Designing an antibody against Anopheles profilin

How does a binder grip a surface that mixes opposite charges with patches of hydrocarbon? This site on Anopheles profilin, an actin-binding protein, spans helices, strands and loops where arginines and lysines lie among acidic and nonpolar side chains. Any polar group buried there gives up water and needs a partner in return.

The target sequence: MTSAAGVSKEEVAKIVQGFDKTELLTSGGVTLAGQRYIYLSGTDRVIRAKLGKTGVHCMKTQQAVIVSIYEEPVQPQQAASIVEKLGDYLITCGY

The starting antibody Fv: VH: EVQLVQSGAEVKKPGESLKISCKGSGYAFTFYSLGWVRQMPGKGLEWMGIIYPRKSETRYSPSFQGQVTISADKSISTAYLQWSSLKASDTAMYYCARARFSSYGFDFWGQGTLVTVSS VL: DIVMTQSPDSLAVSLGERATINCKSSQSIYDEDFKGDRLAWYQQKPGQPPKLLIYWASLRASGVPDRFSGSGSGTDFTLTISSLQAEDVAVYYCQQDRNGRVTFGQGTKVEIK

Predicted starting complex, target first:
Amino acid sequence: MTSAAGVSKEEVAKIVQGFDKTELLTSGGVTLAGQRYIYLSGTDRVIRAKLGKTGVHCMKTQQAVIVSIYEEPVQPQQAASIVEKLGDYLITCGY
Amino acid sequence: EVQLVQSGAEVKKPGESLKISCKGSGYAFTFYSLGWVRQMPGKGLEWMGIIYPRKSETRYSPSFQGQVTISADKSISTAYLQWSSLKASDTAMYYCARARFSSYGFDFWGQGTLVTVSS
Amino acid sequence: DIVMTQSPDSLAVSLGERATINCKSSQSIYDEDFKGDRLAWYQQKPGQPPKLLIYWASLRASGVPDRFSGSGSGTDFTLTISSLQAEDVAVYYCQQDRNGRVTFGQGTKVEIK
Repeated sequence: MTSAAGVSKEEVAKIVQGFDKTELLTSGGVTLAGQRYIYLSGTDRVIRAKLGKTGVHCMKTQQAVIVSIYEEPVQPQQAASIVEKLGDYLITCGY
Repeated sequence: EVQLVQSGAEVKKPGESLKISCKGSGYAFTFYSLGWVRQMPGKGLEWMGIIYPRKSETRYSPSFQGQVTISADKSISTAYLQWSSLKASDTAMYYCARARFSSYGFDFWGQGTLVTVSS
Repeated sequence: DIVMTQSPDSLAVSLGERATINCKSSQSIYDEDFKGDRLAWYQQKPGQPPKLLIYWASLRASGVPDRFSGSGSGTDFTLTISSLQAEDVAVYYCQQDRNGRVTFGQGTKVEIK
């Protein structure tokens, strides 16, 4: 899974694995398009990281992983609420 | 759509064991955690604990640690609350509730299971 | 654990009037990682399970009318019903989940005056 912005399959795979093995992300951070974000917190369903004013909120659904990048003035709980509403919708739809 | 269906009312005597259930449907059971909440007759809500079904990790309120067992069988999307020896003071309504992802804002609740313990 | 204290224990409000319920935590429930207070409000009508109204102190849950709003920060929180309706007669509970353990306030009964 790659894009014009340079997010690689390897980067996405590491995030997906990190929901079950947090040590993959706590020592090396969360990398997206070559940019390394400092790991903040996570569960088996949610991964959060930041770099300066930029935050990352990832959520695992049944068949998908939502990766959201947000910047100030958007606050982390606002980003979480938005991503989790989308995740709830996808889960309800079977994804 | 999302439903939490609890087992039926129970009438028990002190000293008996009991296991009540909460079956989730309409969502991916292992992707959400479930809490158990007690409400004694005419009283408020008391959180008993929570289970994360994917890894079967539990967390208990200090008041209920060692008093009950919370468990789940993810193959049938069901959580359980269990007593080894009931007391009259266990008479209450027991709710299961699904937690949101990043906070324990319980967004869906079961209908409740009334447990009556009397001699 | 963090004790949640509501006030008043009960209140009577005329239809269409404003109802205000306060909730105080024994210590801060602010989450530095989420930059938000880990506070929820529930409504419980007789014979029914609780219903989530507010989470993250001020965000309304799906399907909750605009007349319900949450405010406050740190240790002091408020649920406001801007124009009380007959169907709002219920007991209201606040709830925190800081540090992965949950406690509820004792509840506030709202009645029609």

Numbering is sequential along each chain. Antibody residues carry VH or VL, and bare residues belong to the target. Each design is compared with the parent sequence, the best so far. All structures and binding effects are computed, and none has been tested experimentally.

Is the effect of VH F101I, VH S102N and VL G36R on affinity positive, negative or null? Result: negative, by prediction. In the parent's CDR-H3, VH F101 rests against R45, M59, E84 and I91, and VH S102 hydrogen-bonds to E84 through backbone and side chain. VL G36 only grazes Q77. The variant cannot be placed reliably, so its contacts are unknown.

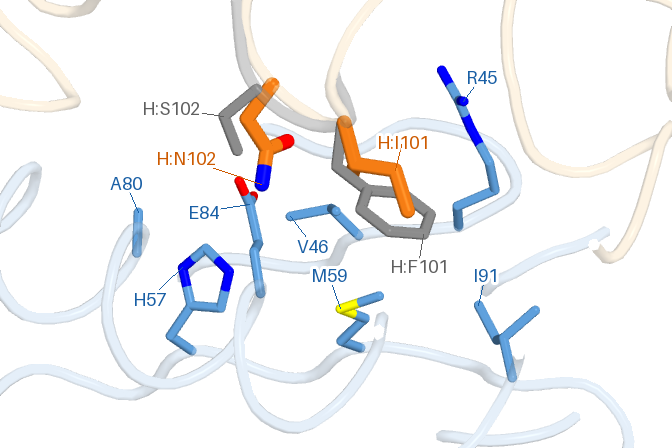
VH F101I and VH S102N overlaid on the parent's pose near R45, M59 and E84, with old side chains gray, new ones orange and target residues blue. These views use one predicted model apiece and draw its polar contacts as dashes; the text counts only contacts that most of the models share.

Would a design with VH S33Q, VH F101N, VL F34S and VL Y55S bind better or worse? Result: worse, in the model, with no dependable pose. Three aromatic rings go, including VL F34 in CDR-L1, which lies against R48, Q77 and A80. Small polar replacements plausibly cover too little surface.

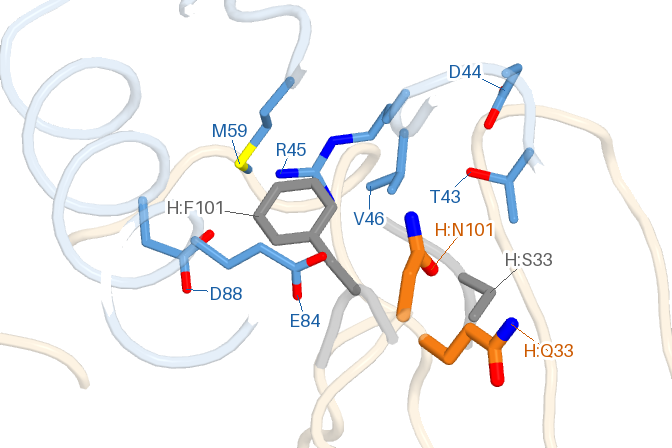
VH F101N and VH S33Q near R45, M59 and E84.

Can I order VH Y32V, VH R54K, VH S102K and VL D33N without losing binding? Result: no, predicted binding drops. The parent has VH Y32 hydrogen-bonded to D88, VH R54 salt-bridged to D20, and a backbone hydrogen bond between VL D33 and R48. Valine cannot replace the tyrosine hydroxyl, but an uncertain pose leaves the cause open.

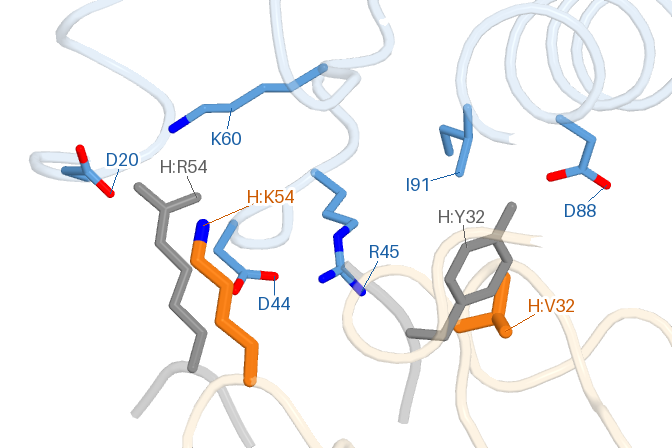
VH R54K and VH Y32V near D20, D44 and D88.

Are VH Y27V, VH K55N, VL D33I and VL K35H likely to make the binder stickier? Result: no, it is predicted to be less sticky. The two VH residues scarcely reach the target, while VL K35 leans on P76 and has a backbone bond to Q77. Disturbing CDR-L1 may be the cost, though no trustworthy pose confirms it.

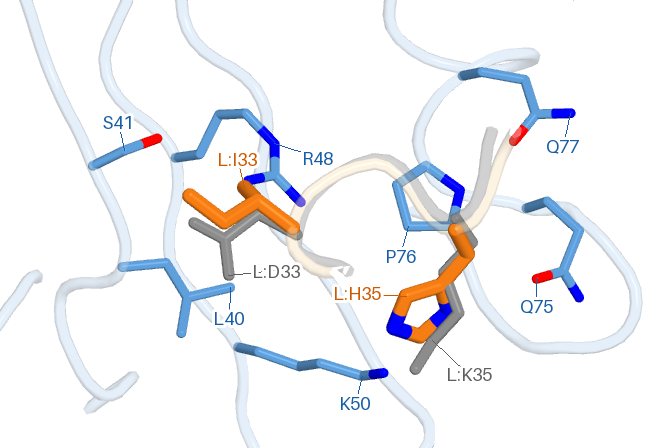
VL D33I and VL K35H near R48, P76 and Q77.

Would ordering VH S102Y, VL F34I and VL L59Q give me a better binder? Result: no, a worse one is expected, and its placement is unresolved. A bulky ring replaces the serine bonded to E84, and the ring against R48 disappears. VL L59 only brushes S81.

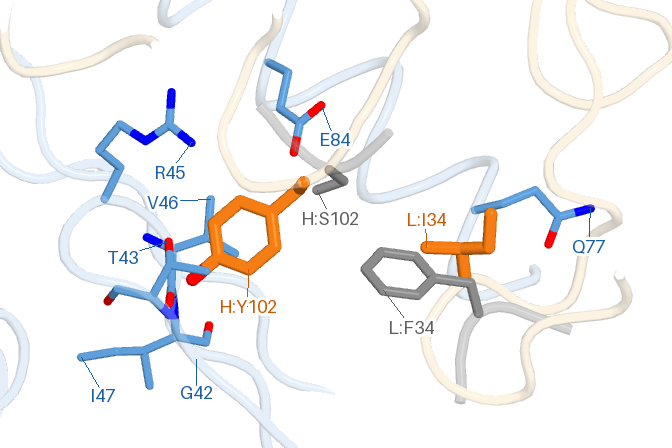
VH S102Y and VL F34I overlaid on the parent's pose near R45, Q77 and E84.

What do VH S102D and VL Y55F do to affinity? Result: the computed effect is negative. The pose is uncertain, but chemistry suggests two problems. Aspartate would put a negative charge beside E84, and phenylalanine lacks the hydroxyl with which framework residue VL Y55 bonds to S81.

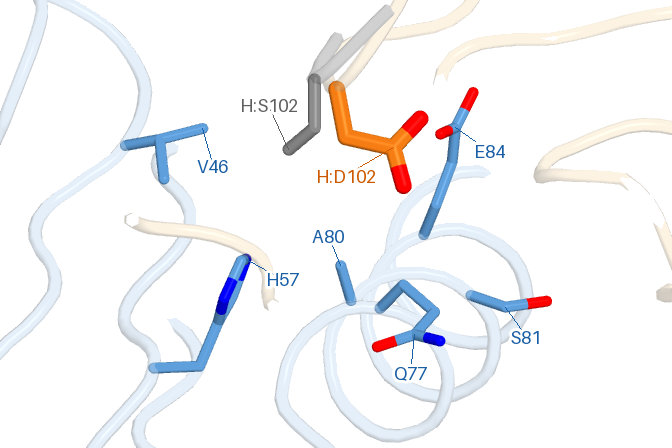
VH S102D near S81 and E84.

Would VH F101Y, VL F34D and VL Y55Q strengthen or weaken binding? Result: they are predicted to weaken it, leaving no reliable pose. One ring gains a hydroxyl, while those facing R48 and S81 are removed. Aspartate might attract R48, but offers little surface to Q77 and A80.

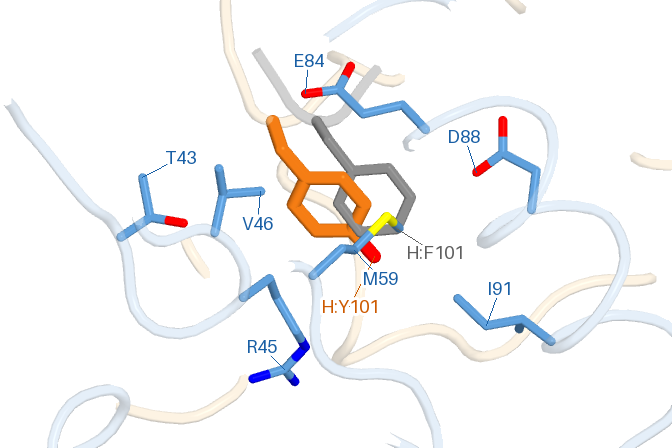
VH F101Y near R45, V46 and M59.

Can I safely order VH F101I, VH S102T, VL D33N and VL F34V? Result: no, modelled binding falls. Threonine keeps a hydroxyl and asparagine resembles aspartate, yet the rings against M59 and R48 both give way to smaller, branched groups. Without a credible pose, blame cannot be assigned.

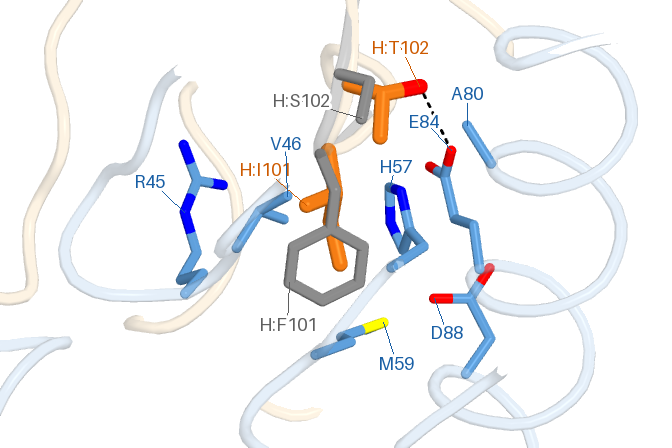
VH F101I and VH S102T near R45, M59 and E84.

Are VH R98N and VL D33Y likely to add grip? Result: no, less grip is predicted. VH R98 hardly meets D88, and VL D33 bonds to R48 through its backbone. Both edits remove a charge near an opposite one, a possible cost that the unsettled pose cannot confirm.

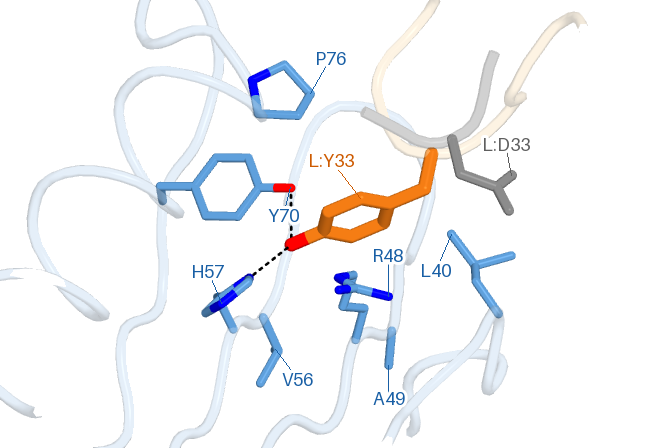
VL D33Y near R48 and H57.

Would ordering VH F101Y and VL F34Y give me a better binder? Result: yes, by prediction, and this becomes the parent sequence. VL Y34 keeps the packing on R48, Q77 and A80 and the backbone bond to Q77. VH Y101 retains R45 and M59, trading E84 and I91 for V46. Elsewhere, VH Y32 settles against D88 and VH F31 leaves K60. Neither new hydroxyl shows a hydrogen bond, so better fit is a possible explanation. VH F101Y also appeared in a weaker design, which shows how much accompanying edits can matter.

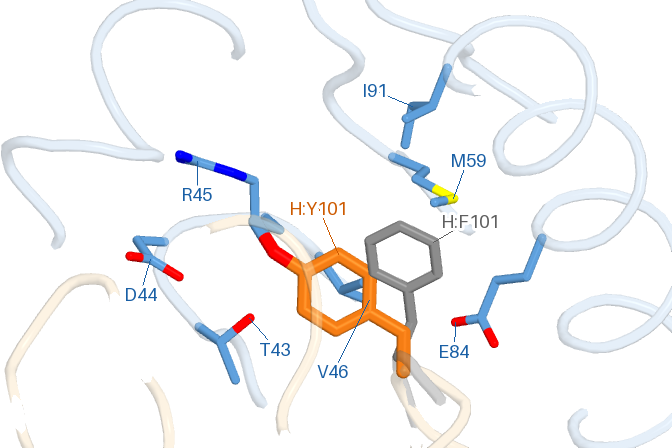
VH F101Y near R45, V46 and M59.

Is the effect of VL D33Y and VL Y34Q positive, negative or null? Result: strongly negative, in the prediction. Both residues that meet R48 change together, removing a charge and shifting the ring one position along. The model finds no convincing placement.

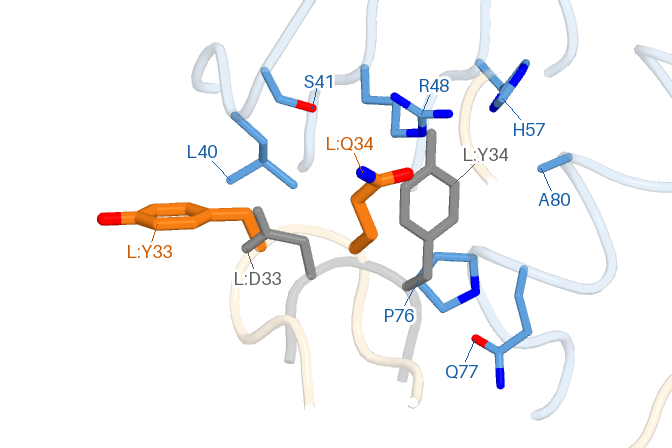
VL Y34Q and VL D33Y near R48, Q77 and A80.

Would VH F31V, VL D33Q and VL S62D bind better or worse than the parent? Result: worse, as modelled. VL Q33 adds a hydrogen bond to R48, and VL D62 forms a new salt bridge with K85. However, VH V31 only skims R45, T61, Q62 and I91, where the CDR-H1 phenylalanine packed, and VH Y32 stops packing on D88. The polar gains apparently fail to repay the lost packing.

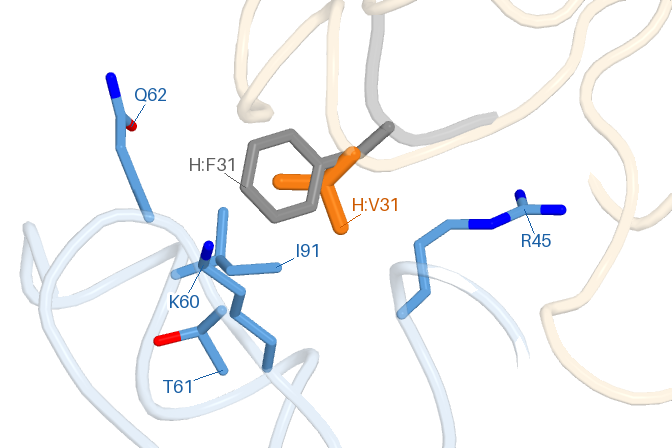
VH F31V near R45, T61, Q62 and I91.

Can I order VH A28I, VH Y101L and VL A57V without losing binding? Result: yes, predicted binding improves, and all three carry forward. VH I28 keeps Q62 and reaches I91. VH L101 holds R45, V46 and M59 and adds E84, so this patch does not require a ring. VL V57, like the alanine, has no steady contact. Added nonpolar packing is a plausible reason, though no edit is isolated.

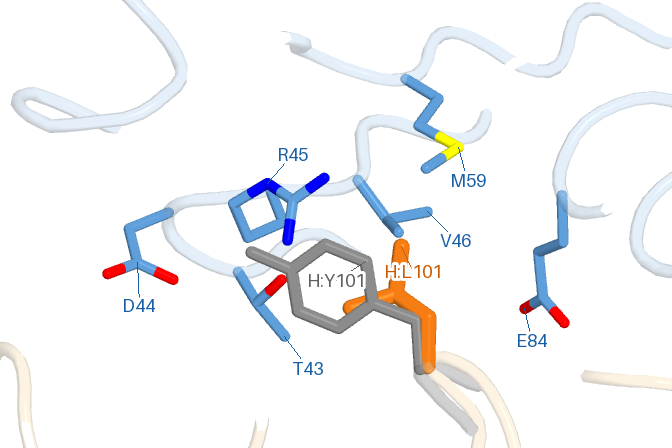
VH Y101L near R45, V46, M59 and E84.

Are VH Y32F and VL Y34M likely to make it stickier? Result: no, less sticky by prediction. VH F32 still packs on D88 and I91 but loses the hydrogen bond to D88. VL M34 gains P76 while giving up A80 and the backbone bond to Q77. A new salt bridge from VH R98 to D88 seems insufficient compensation.

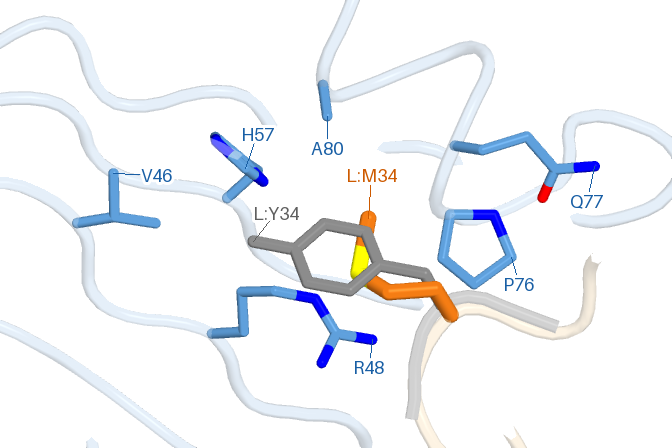
VL Y34M near R48, P76, Q77 and A80.

Would ordering VH F31E, VH R98Q and VL Y34F improve my binder? Result: no, a far worse one is predicted, with no firm pose. VL F34 made the tyrosine's contacts in the starting design, so suspicion falls on the VH edits. Glutamate puts a charge where a ring covered R45, T61, Q62 and I91, and glutamine removes a positive charge near D88.

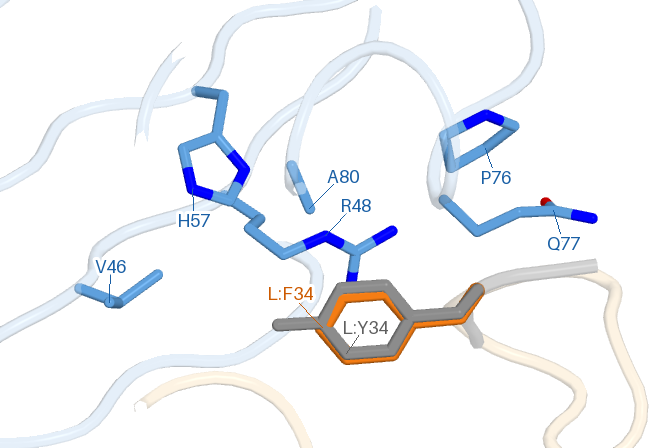
VL Y34F near R48, Q77 and A80.

What is the effect of VH I28P, VH F29L, VH Y52R and VL K35E on affinity? Result: positive, as computed, making this the parent sequence. VL E35 stays against P76 and gains a salt bridge with K50, which a lysine could not form. That may outweigh the losses: VH P28 keeps Q62 but drops I91, and VH R52 merely grazes T43, where tyrosine bonded to D44. VH L29 has no steady contact. Nearby, VH K55 leaves D44 and VH R54 moves away from the like-charged K60.

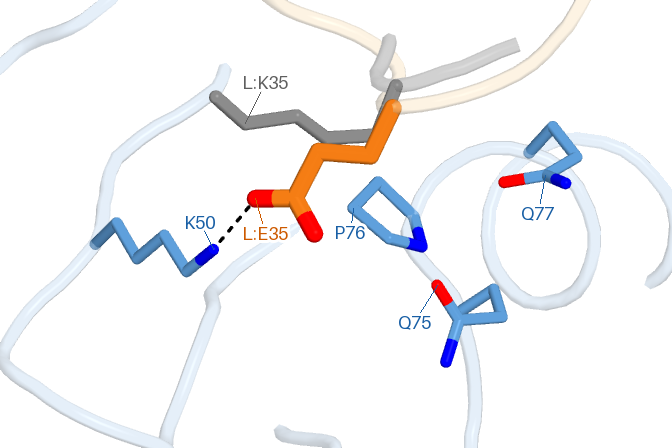
VL K35E near K50 and P76.

Would VH R54K, VH R100F and VH L101T bind better or worse? Result: neither, about the same in the model, so the parent stays. VH K54 bridges to both D20 and D44, where arginine bridged to D44 alone. VH T101 exchanges packing on R45, V46 and M59 for a hydrogen bond to R45 and contact with E84. VH F100 loses the arginine's faint contacts, and VH P28 reaches I91. Gains and losses appear to cancel.

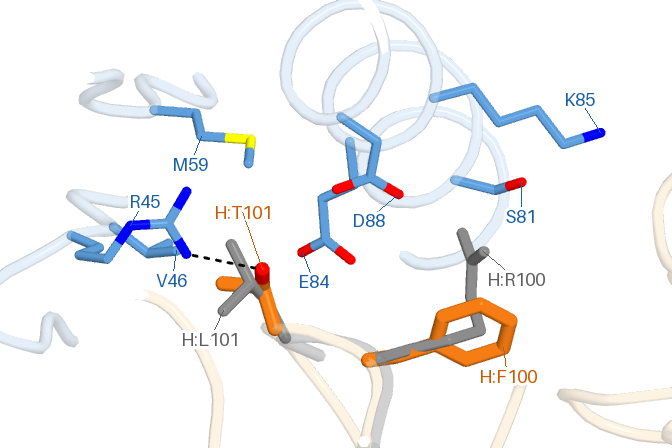
VH L101T and VH R100F near R45, M59 and E84.

Can I order VH G26W, VH P28V, VH F31H and VH S102Y without worry? Result: no, predicted binding drops sharply. VH W26 reaches Q62, but VH V28 lets go of it, and VH H31 loses R45. VH Y102 lies against A80, S81 and E84 without the serine's hydrogen bonds to E84. Those bonds may matter more than the added bulk or the salt bridge that appears between VH R98 and D88.

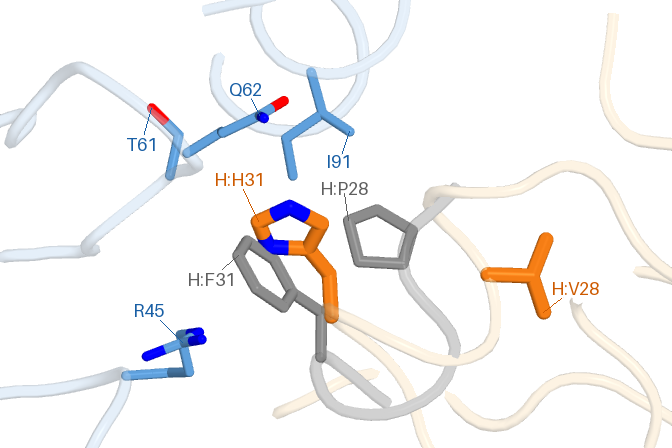
VH F31H and VH P28V near R45, Q62 and I91.

The best design overall has a confidently modelled interface and is predicted to bind far better than the start. It carries VH A28P, VH F29L, VH Y52R, VH F101L, VL F34Y, VL K35E and VL A57V.

Its sequence: VH: EVQLVQSGAEVKKPGESLKISCKGSGYPLTFYSLGWVRQMPGKGLEWMGIIRPRKSETRYSPSFQGQVTISADKSISTAYLQWSSLKASDTAMYYCARARLSSYGFDFWGQGTLVTVSS VL: DIVMTQSPDSLAVSLGERATINCKSSQSIYDEDYEGDRLAWYQQKPGQPPKLLIYWVSLRASGVPDRFSGSGSGTDFTLTISSLQAEDVAVYYCQQDRNGRVTFGQGTKVEIK

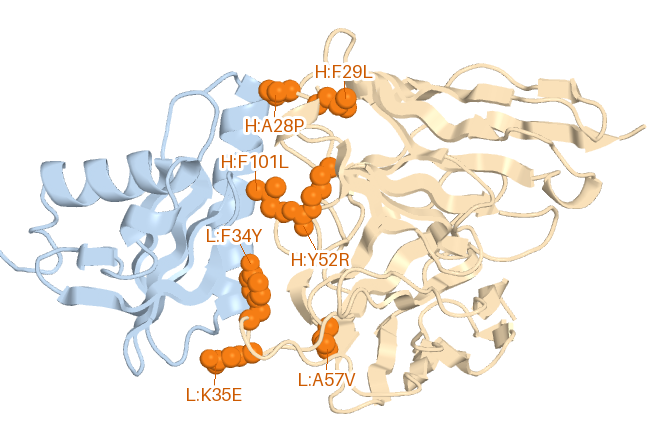
The final complex, with the target pale blue, the binder pale orange and side chains that differ from the start as orange spheres.

What does this target want? The predictions favor nonpolar cover in three places: phenylalanine at VH 31 against R45, T61, Q62 and I91; leucine at VH 101 against R45, V46 and M59, though threonine is tolerated alongside other edits; and an aromatic ring, preferably tyrosine, at VL 34 against R48, Q77 and A80. Around these they favor hydroxyls from VH Y32 to D88, VH S102 to E84 and VL Y55 to S81. They also favor matched charges, with a basic residue at VH 54 near D44, aspartate at VL 33 near R48, and glutamate at VL 35 facing K50.

The predictions argue against shrinking the rings at VH 31 and VL 34, removing those hydroxyls, replacing VL D33, or putting bulk or charge at VH 102. Because edits always come in groups, these preferences are inferences, and an added salt bridge does not guarantee a predicted gain when packing or hydrogen bonds are lost with it.